The target is a bacterial HPr domain-containing protein.

Target sequence: MIERTATIQNSHGIHCRPSAVIIKASAAYPGEILVTAENGQCDLRSVMQLIALGLRQGSRVTIRVTGPDEEAFCGRLVELFETRFDFPPRAEGDRPADSLGAFA

Starting nanobody, numbered sequentially along the chain: EVQLVESGGGLVQPGGSLTLSCAASGSLFNILLDAWYRQAPGKKRELVAGIYVGSGTEYMDSVKGRFTISRDNAKNSVYLQMNSLRAEDTAVYYCAAQEKVGGEYSDYWGQGTLVTVSS

The predicted pose of the binder on its target:
Amino acid sequence: MIERTATIQNSHGIHCRPSAVIIKASAAYPGEILVTAENGQCDLRSVMQLIALGLRQGSRVTIRVTGPDEEAFCGRLVELFETRFDFPPRAEGDRPADSLGAFA
Amino acid sequence: EVQLVESGGGLVQPGGSLTLSCAASGSLFNILLDAWYRQAPGKKRELVAGIYVGSGTEYMDSVKGRFTISRDNAKNSVYLQMNSLRAEDTAVYYCAAQEKVGGEYSDYWGQGTLVTVSS
């Protein structure tokens, strides 16, 4: 079992598109995953449960992983939660392009 | 200093294929995301495909099954294999990368490569 913290860096938080990316990245992991936030927990098996955590920029989560290659996988999850998904940020006044492919 | 350089654009007939390449000139250490965007004249820039740390990918719906993003870390290069091209795929294609070093984020854009799909 390995446990690490991540701080959300995406300006619009972990909304539909980032949630879908994170769930997809975790789908093939055979071990146990628990993400604990201020207002709840999820196991990264449901996009809706992850969205329901309401993670905003600056939110902290604790990521617990138990299974094969748990240290490497937990590290990748931390990096993924800390990704700026509304990327690339543009010059002042720009908005990131929205992707319909990020939400089913 | 890191620069992203796209190549592989050109004129191709409908149903054809192209491979776009994006090479980084310089050292990149911790890449969280590489992406391809495109922009047709008079339209907003849109995400085509992305590849994340841990090799997770995403695609816009209209290119799923036709386009494949891949990364070669040894060459600091990202590729977009485009098959079954259609006229609506005509655009300037841009690669972009997000790096994180020492808790600081850096964003890189290429200059773009033109893809024209026309008979």

All structures here are modelled, and every effect on binding is a prediction rather than a measurement.

The first design makes the change A96R in the binder's CDR3, where A96 rests against target F87. The variant is predicted to engage the target far less strongly than the starting design, and the change is dropped. No reliable bound pose emerges, probably because a long, charged arginine cannot fit where a methyl group meets the aromatic ring.

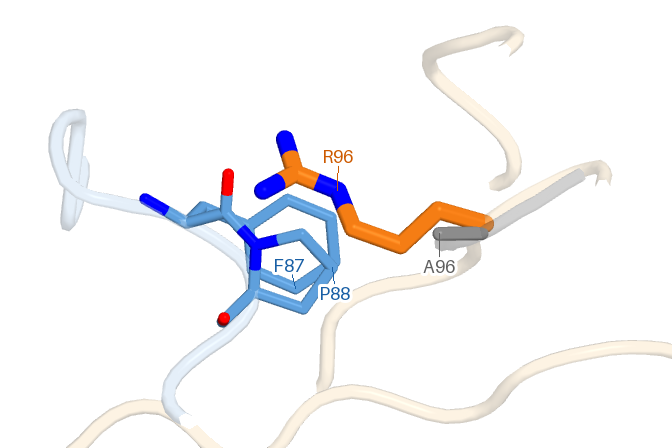
A96R laid onto the earlier pose near target F87 and P88, with the old side chain gray, the new one orange and target residues blue. Only one of the repeated predictions is pictured each time, with dashes for its possible hydrogen bonds; the text goes by what most predictions agree on, which may be fewer bonds.

L32Y replaces a CDR1 leucine that lies against target E79 and T83. In the prediction, this form performs far worse than the starting design, which is retained. Its placement on the target is uncertain, and the larger, rigid ring may crowd a space that suits leucine.

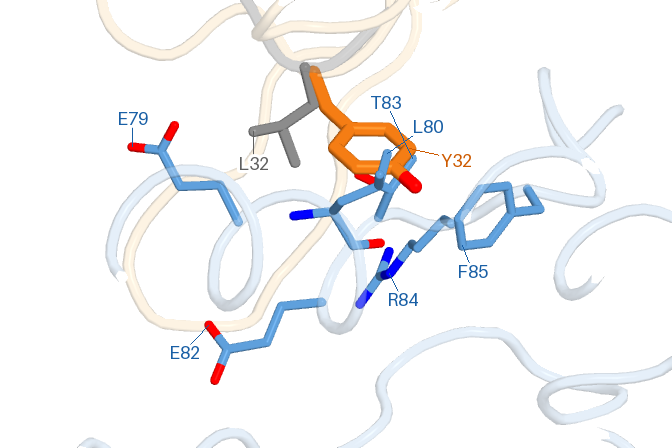
L32Y laid onto the earlier pose, with target E79, T83 and neighboring residues.

Y59E+Q98V alters CDR2 residue Y59, which has no stable target contact, and CDR3 residue Q98, which hydrogen-bonds to the backbone of target R84 and touches R84 and F87. Predicted binding drops, and neither change is kept. The complex is not modelled with confidence. Valine cannot make the glutamine's hydrogen bond, a plausible cost, although the two changes are not separated.

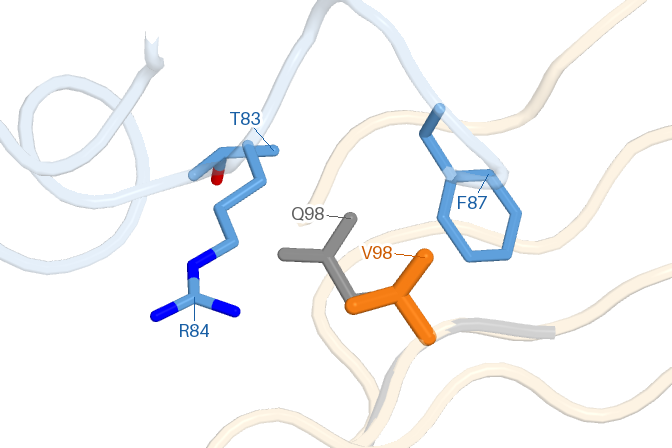
Q98V laid onto the earlier pose beside target T83, R84 and F87.

Y52G removes a CDR2 side chain that hydrogen-bonds to target R17 and sits among V21, L80, T83 and F85. Engagement likely fades, so the starting design remains the best so far. No dependable pose results, and glycine presumably leaves this largely nonpolar patch uncovered.

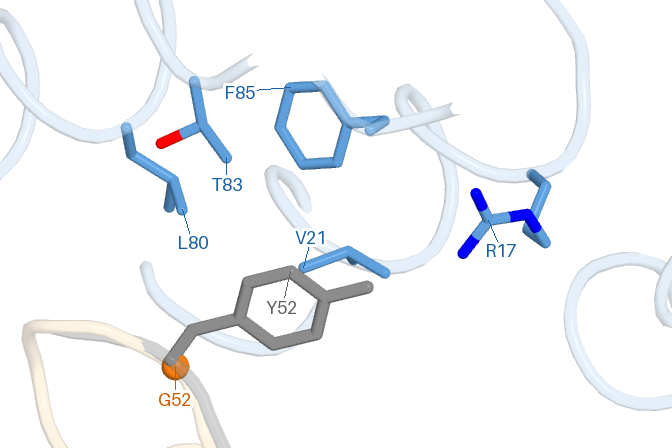
Y52G laid onto the earlier pose among target R17, V21, L80, T83 and F85.

Q98H changes only the binder glutamine that contacts target R84 and F87. It appears detrimental to predicted binding and is set aside. The new contacts cannot be assigned, but histidine, although polar, may lack the reach and geometry to bond with the R84 backbone.

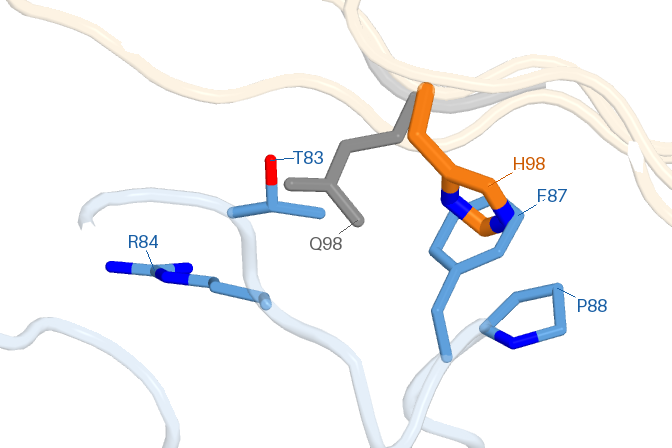
Q98H laid onto the earlier pose near target R84, F87 and P88.

E58Y replaces the CDR2 glutamate that forms a salt bridge with target R17. The variant is expected to engage the target about as strongly as the starting design, which stays in place. Binder Y58 and L47 now both lie against R17, while binder Y52 loses its contact with target T83. The added packing may roughly offset the lost interactions.

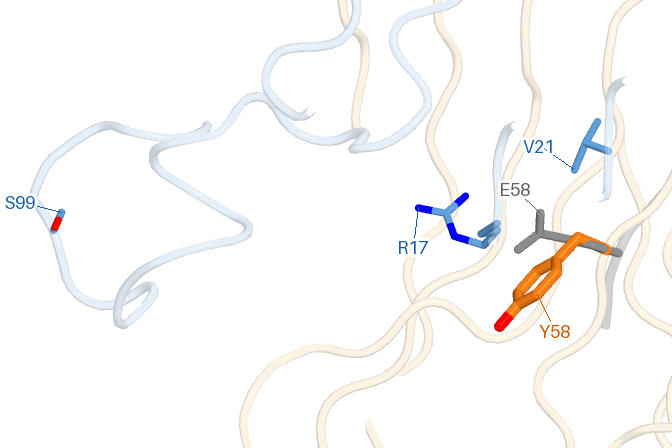
E58Y with target R17, V21 and S99.

A97W+Y105D changes two CDR3 residues. A97 only grazes target F87, whereas Y105 leans on target Q9 and R84 and hydrogen-bonds to the backbone of E82. As modelled, this form performs far worse than the starting design and is discarded. It has no well-defined pose, which could reflect the bulk of tryptophan, the loss of the tyrosine's contacts, or both.

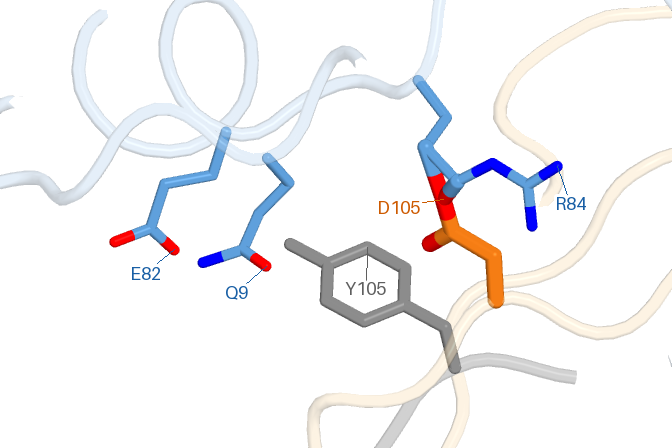
Y105D with target Q9, E82 and R84.

K100R exchanges the CDR3 lysine that forms a salt bridge with target E82. Predicted binding rises, making this the best design so far. R100 keeps the salt bridge, and binder L33 gains a contact with target T83. Arginine's broad guanidinium group may pair with the carboxylate in a more favorable geometry.

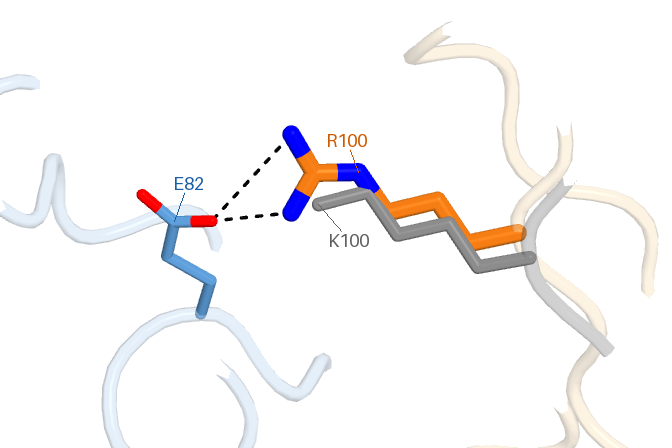
K100R beside target E82.

With K100R carried forward, A97S+D107V alters binder A97, at the fringe of target F87, and CDR3 residue D107, which in this design touches target P88. Engagement likely intensifies, and both changes join the best design so far. S97 still only brushes F87, while V107 contacts both F87 and P88. A nonpolar valine plausibly suits these rings better than a charged aspartate, though neither change is tested alone.

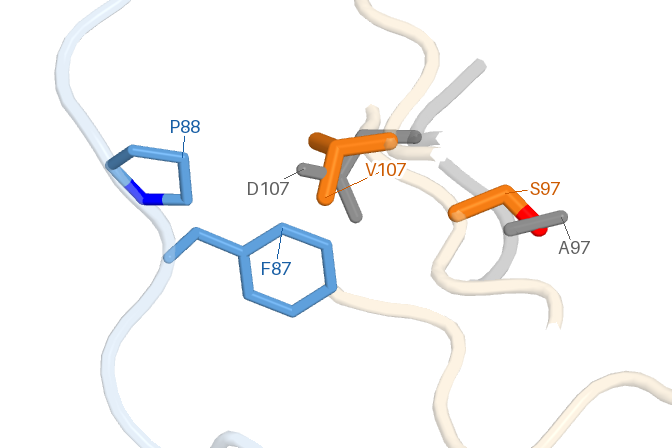
A97S+D107V with target F87 and P88.

Y52F+T57R modifies CDR2. In the best design so far, Y52 nestles against target V21, L80, T83 and F85, and T57 makes a backbone hydrogen bond with target K24. The pair appears highly detrimental to predicted binding and is not kept. Without a trustworthy pose the cause is open: arginine may be repelled by K24, or the tyrosine hydroxyl, which bonds to target R17 in the starting design, may matter.

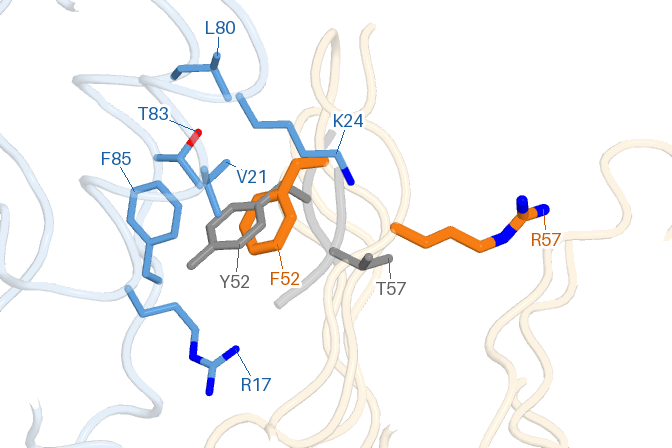
Y52F+T57R with target R17, V21, K24, L80, T83 and F85.

N30Y+Y105F replaces CDR1 residue N30, which hydrogen-bonds to target E79, and removes the hydroxyl from binder Y105, which bonds to the target E82 backbone. The variant is computed to engage the target far less strongly than the best design so far, and is dropped. Its binding mode is unresolved. Both hydrogen bonds are at risk, and losing either could contribute.

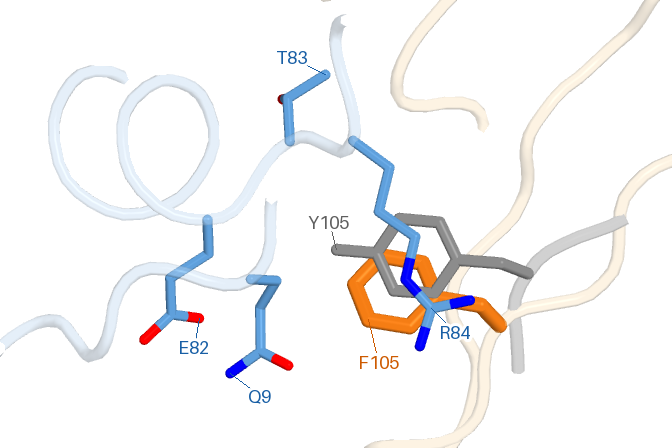
Y105F with target Q9, E82, T83 and R84.

L33Y+Y105F pairs the same hydroxyl removal with a larger residue at CDR1 position 33, where leucine touches target T83 and F87. This form is predicted to perform far worse than the best design so far, which stands. Again no convincing pose is found. The shared Y105F casts suspicion on the missing hydroxyl, but the tyrosine introduced into CDR1 in each design could itself cause crowding.

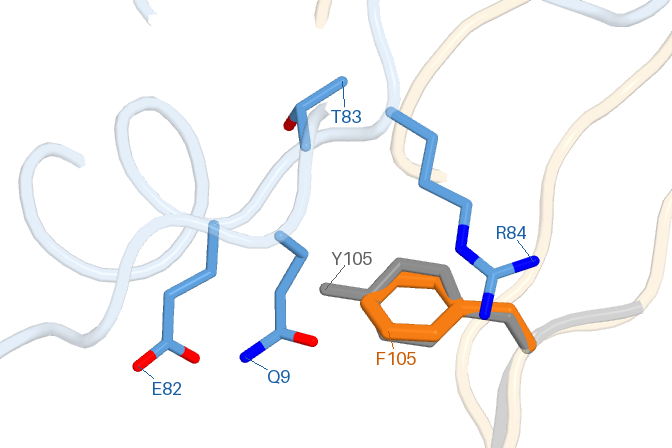
Y105F, from L33Y+Y105F, near target Q9, E82, T83 and R84.

Y52H puts a smaller, more polar ring in place of the binder tyrosine that covers target V21, L80, T83 and F85. Computed binding drops sharply, and Y52 is retained. The variant cannot be placed reliably, perhaps because histidine is a poor match for these mostly hydrophobic neighbors.

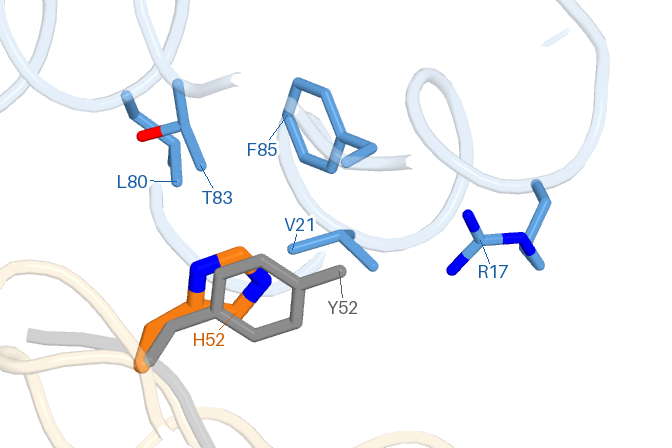
Y52H laid onto the earlier pose among target V21, L80, T83 and F85.

Y52V presents a short, branched binder side chain to the same target patch. Engagement likely fades markedly, and the change is rejected. The pose is again uncertain. Hydrophobic character alone seems insufficient, since valine probably cannot span the surface that tyrosine covers.

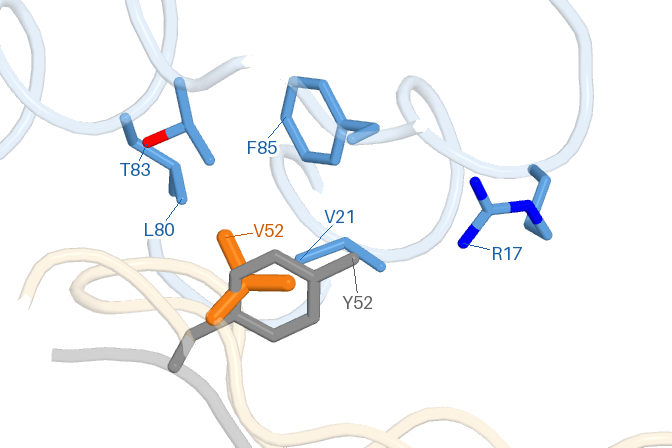
Y52V laid onto the earlier pose near target V21, L80, T83 and F85.

R100F+Y105I replaces both binder residues that bond with target E82: R100, through its salt bridge, and Y105, which reaches the backbone and also touches target Q9 and R84. The combination appears severely detrimental to modelled binding and is not carried forward. No clear pose is obtained. Neither new side chain can make those polar interactions, a likely cause that cannot be apportioned between them.

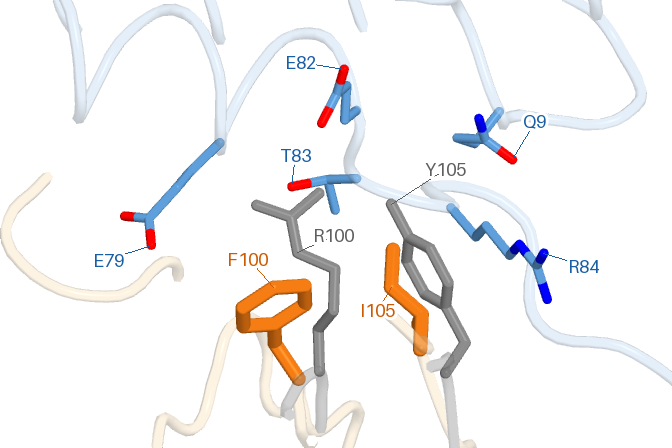
R100F+Y105I laid onto the earlier pose around target Q9, E82 and R84.

G56V adds a side chain at a CDR2 glycine that has no consistent contact with the target. The variant is predicted to engage the target far more strongly than the best design so far, and the change is kept. V56 settles against K24 and A25 on a target helix. It probably buries nonpolar surface on the alanine and the lysine's hydrocarbon stem that glycine leaves exposed.

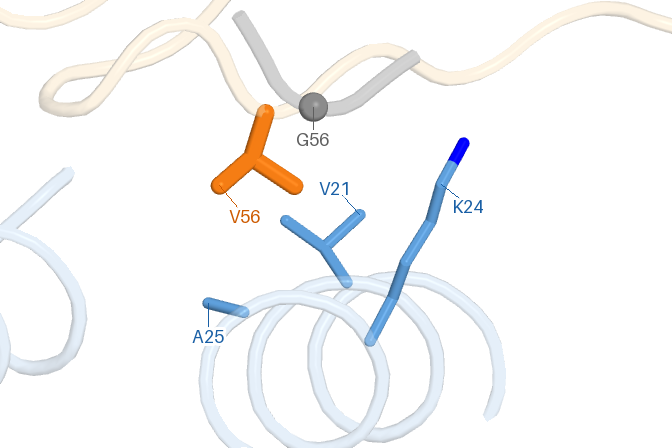
G56V with target V21, K24 and A25.

The best design overall carries G56V+A97S+K100R+D107V. Its predicted binding is far better than that of the starting design, and its interface is modelled with confidence.

Final sequence: EVQLVESGGGLVQPGGSLTLSCAASGSLFNILLDAWYRQAPGKKRELVAGIYVGSVTEYMDSVKGRFTISRDNAKNSVYLQMNSLRAEDTAVYYCASQERVGGEYSVYWGQGTLVTVSS

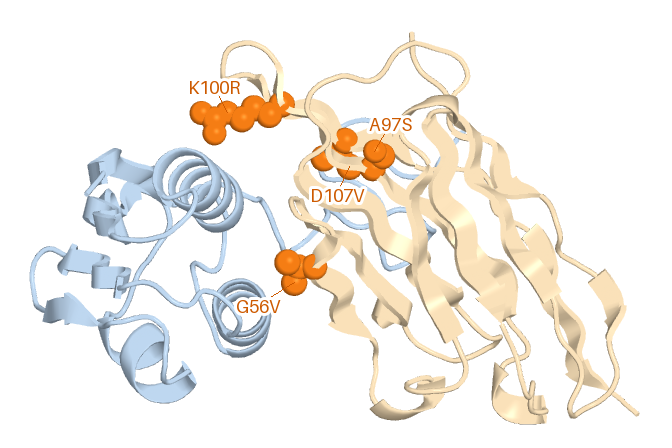
The whole final complex, with the target pale blue, the binder pale orange and the side chains that differ from the start as orange spheres.

Against the target's helices, the predictions favor a binder with tyrosine at 52, reaching V21 and L80 as well as the adjoining T83 and F85, and a compact hydrophobic residue such as valine at 56, facing K24 and A25. Binder T57 hydrogen-bonds to target K24, and position 58 accepts either glutamate or tyrosine beside target R17. Along target E82 to R84, they favor precise polar partners from CDR3: arginine over lysine at 100, with Q98 and Y105 bonding to the target backbone. Around target F87 and P88, they favor nonpolar packing from binder L33, Y37, A96, V107 and W109, with V107 assessed only alongside S97.

The predictions disfavor arginine at binder position 96, tyrosine at 32, histidine at 98, and glycine, histidine or valine at 52. Every design that replaces binder Y105 also fares far worse, although each carries a second change that may share the responsibility.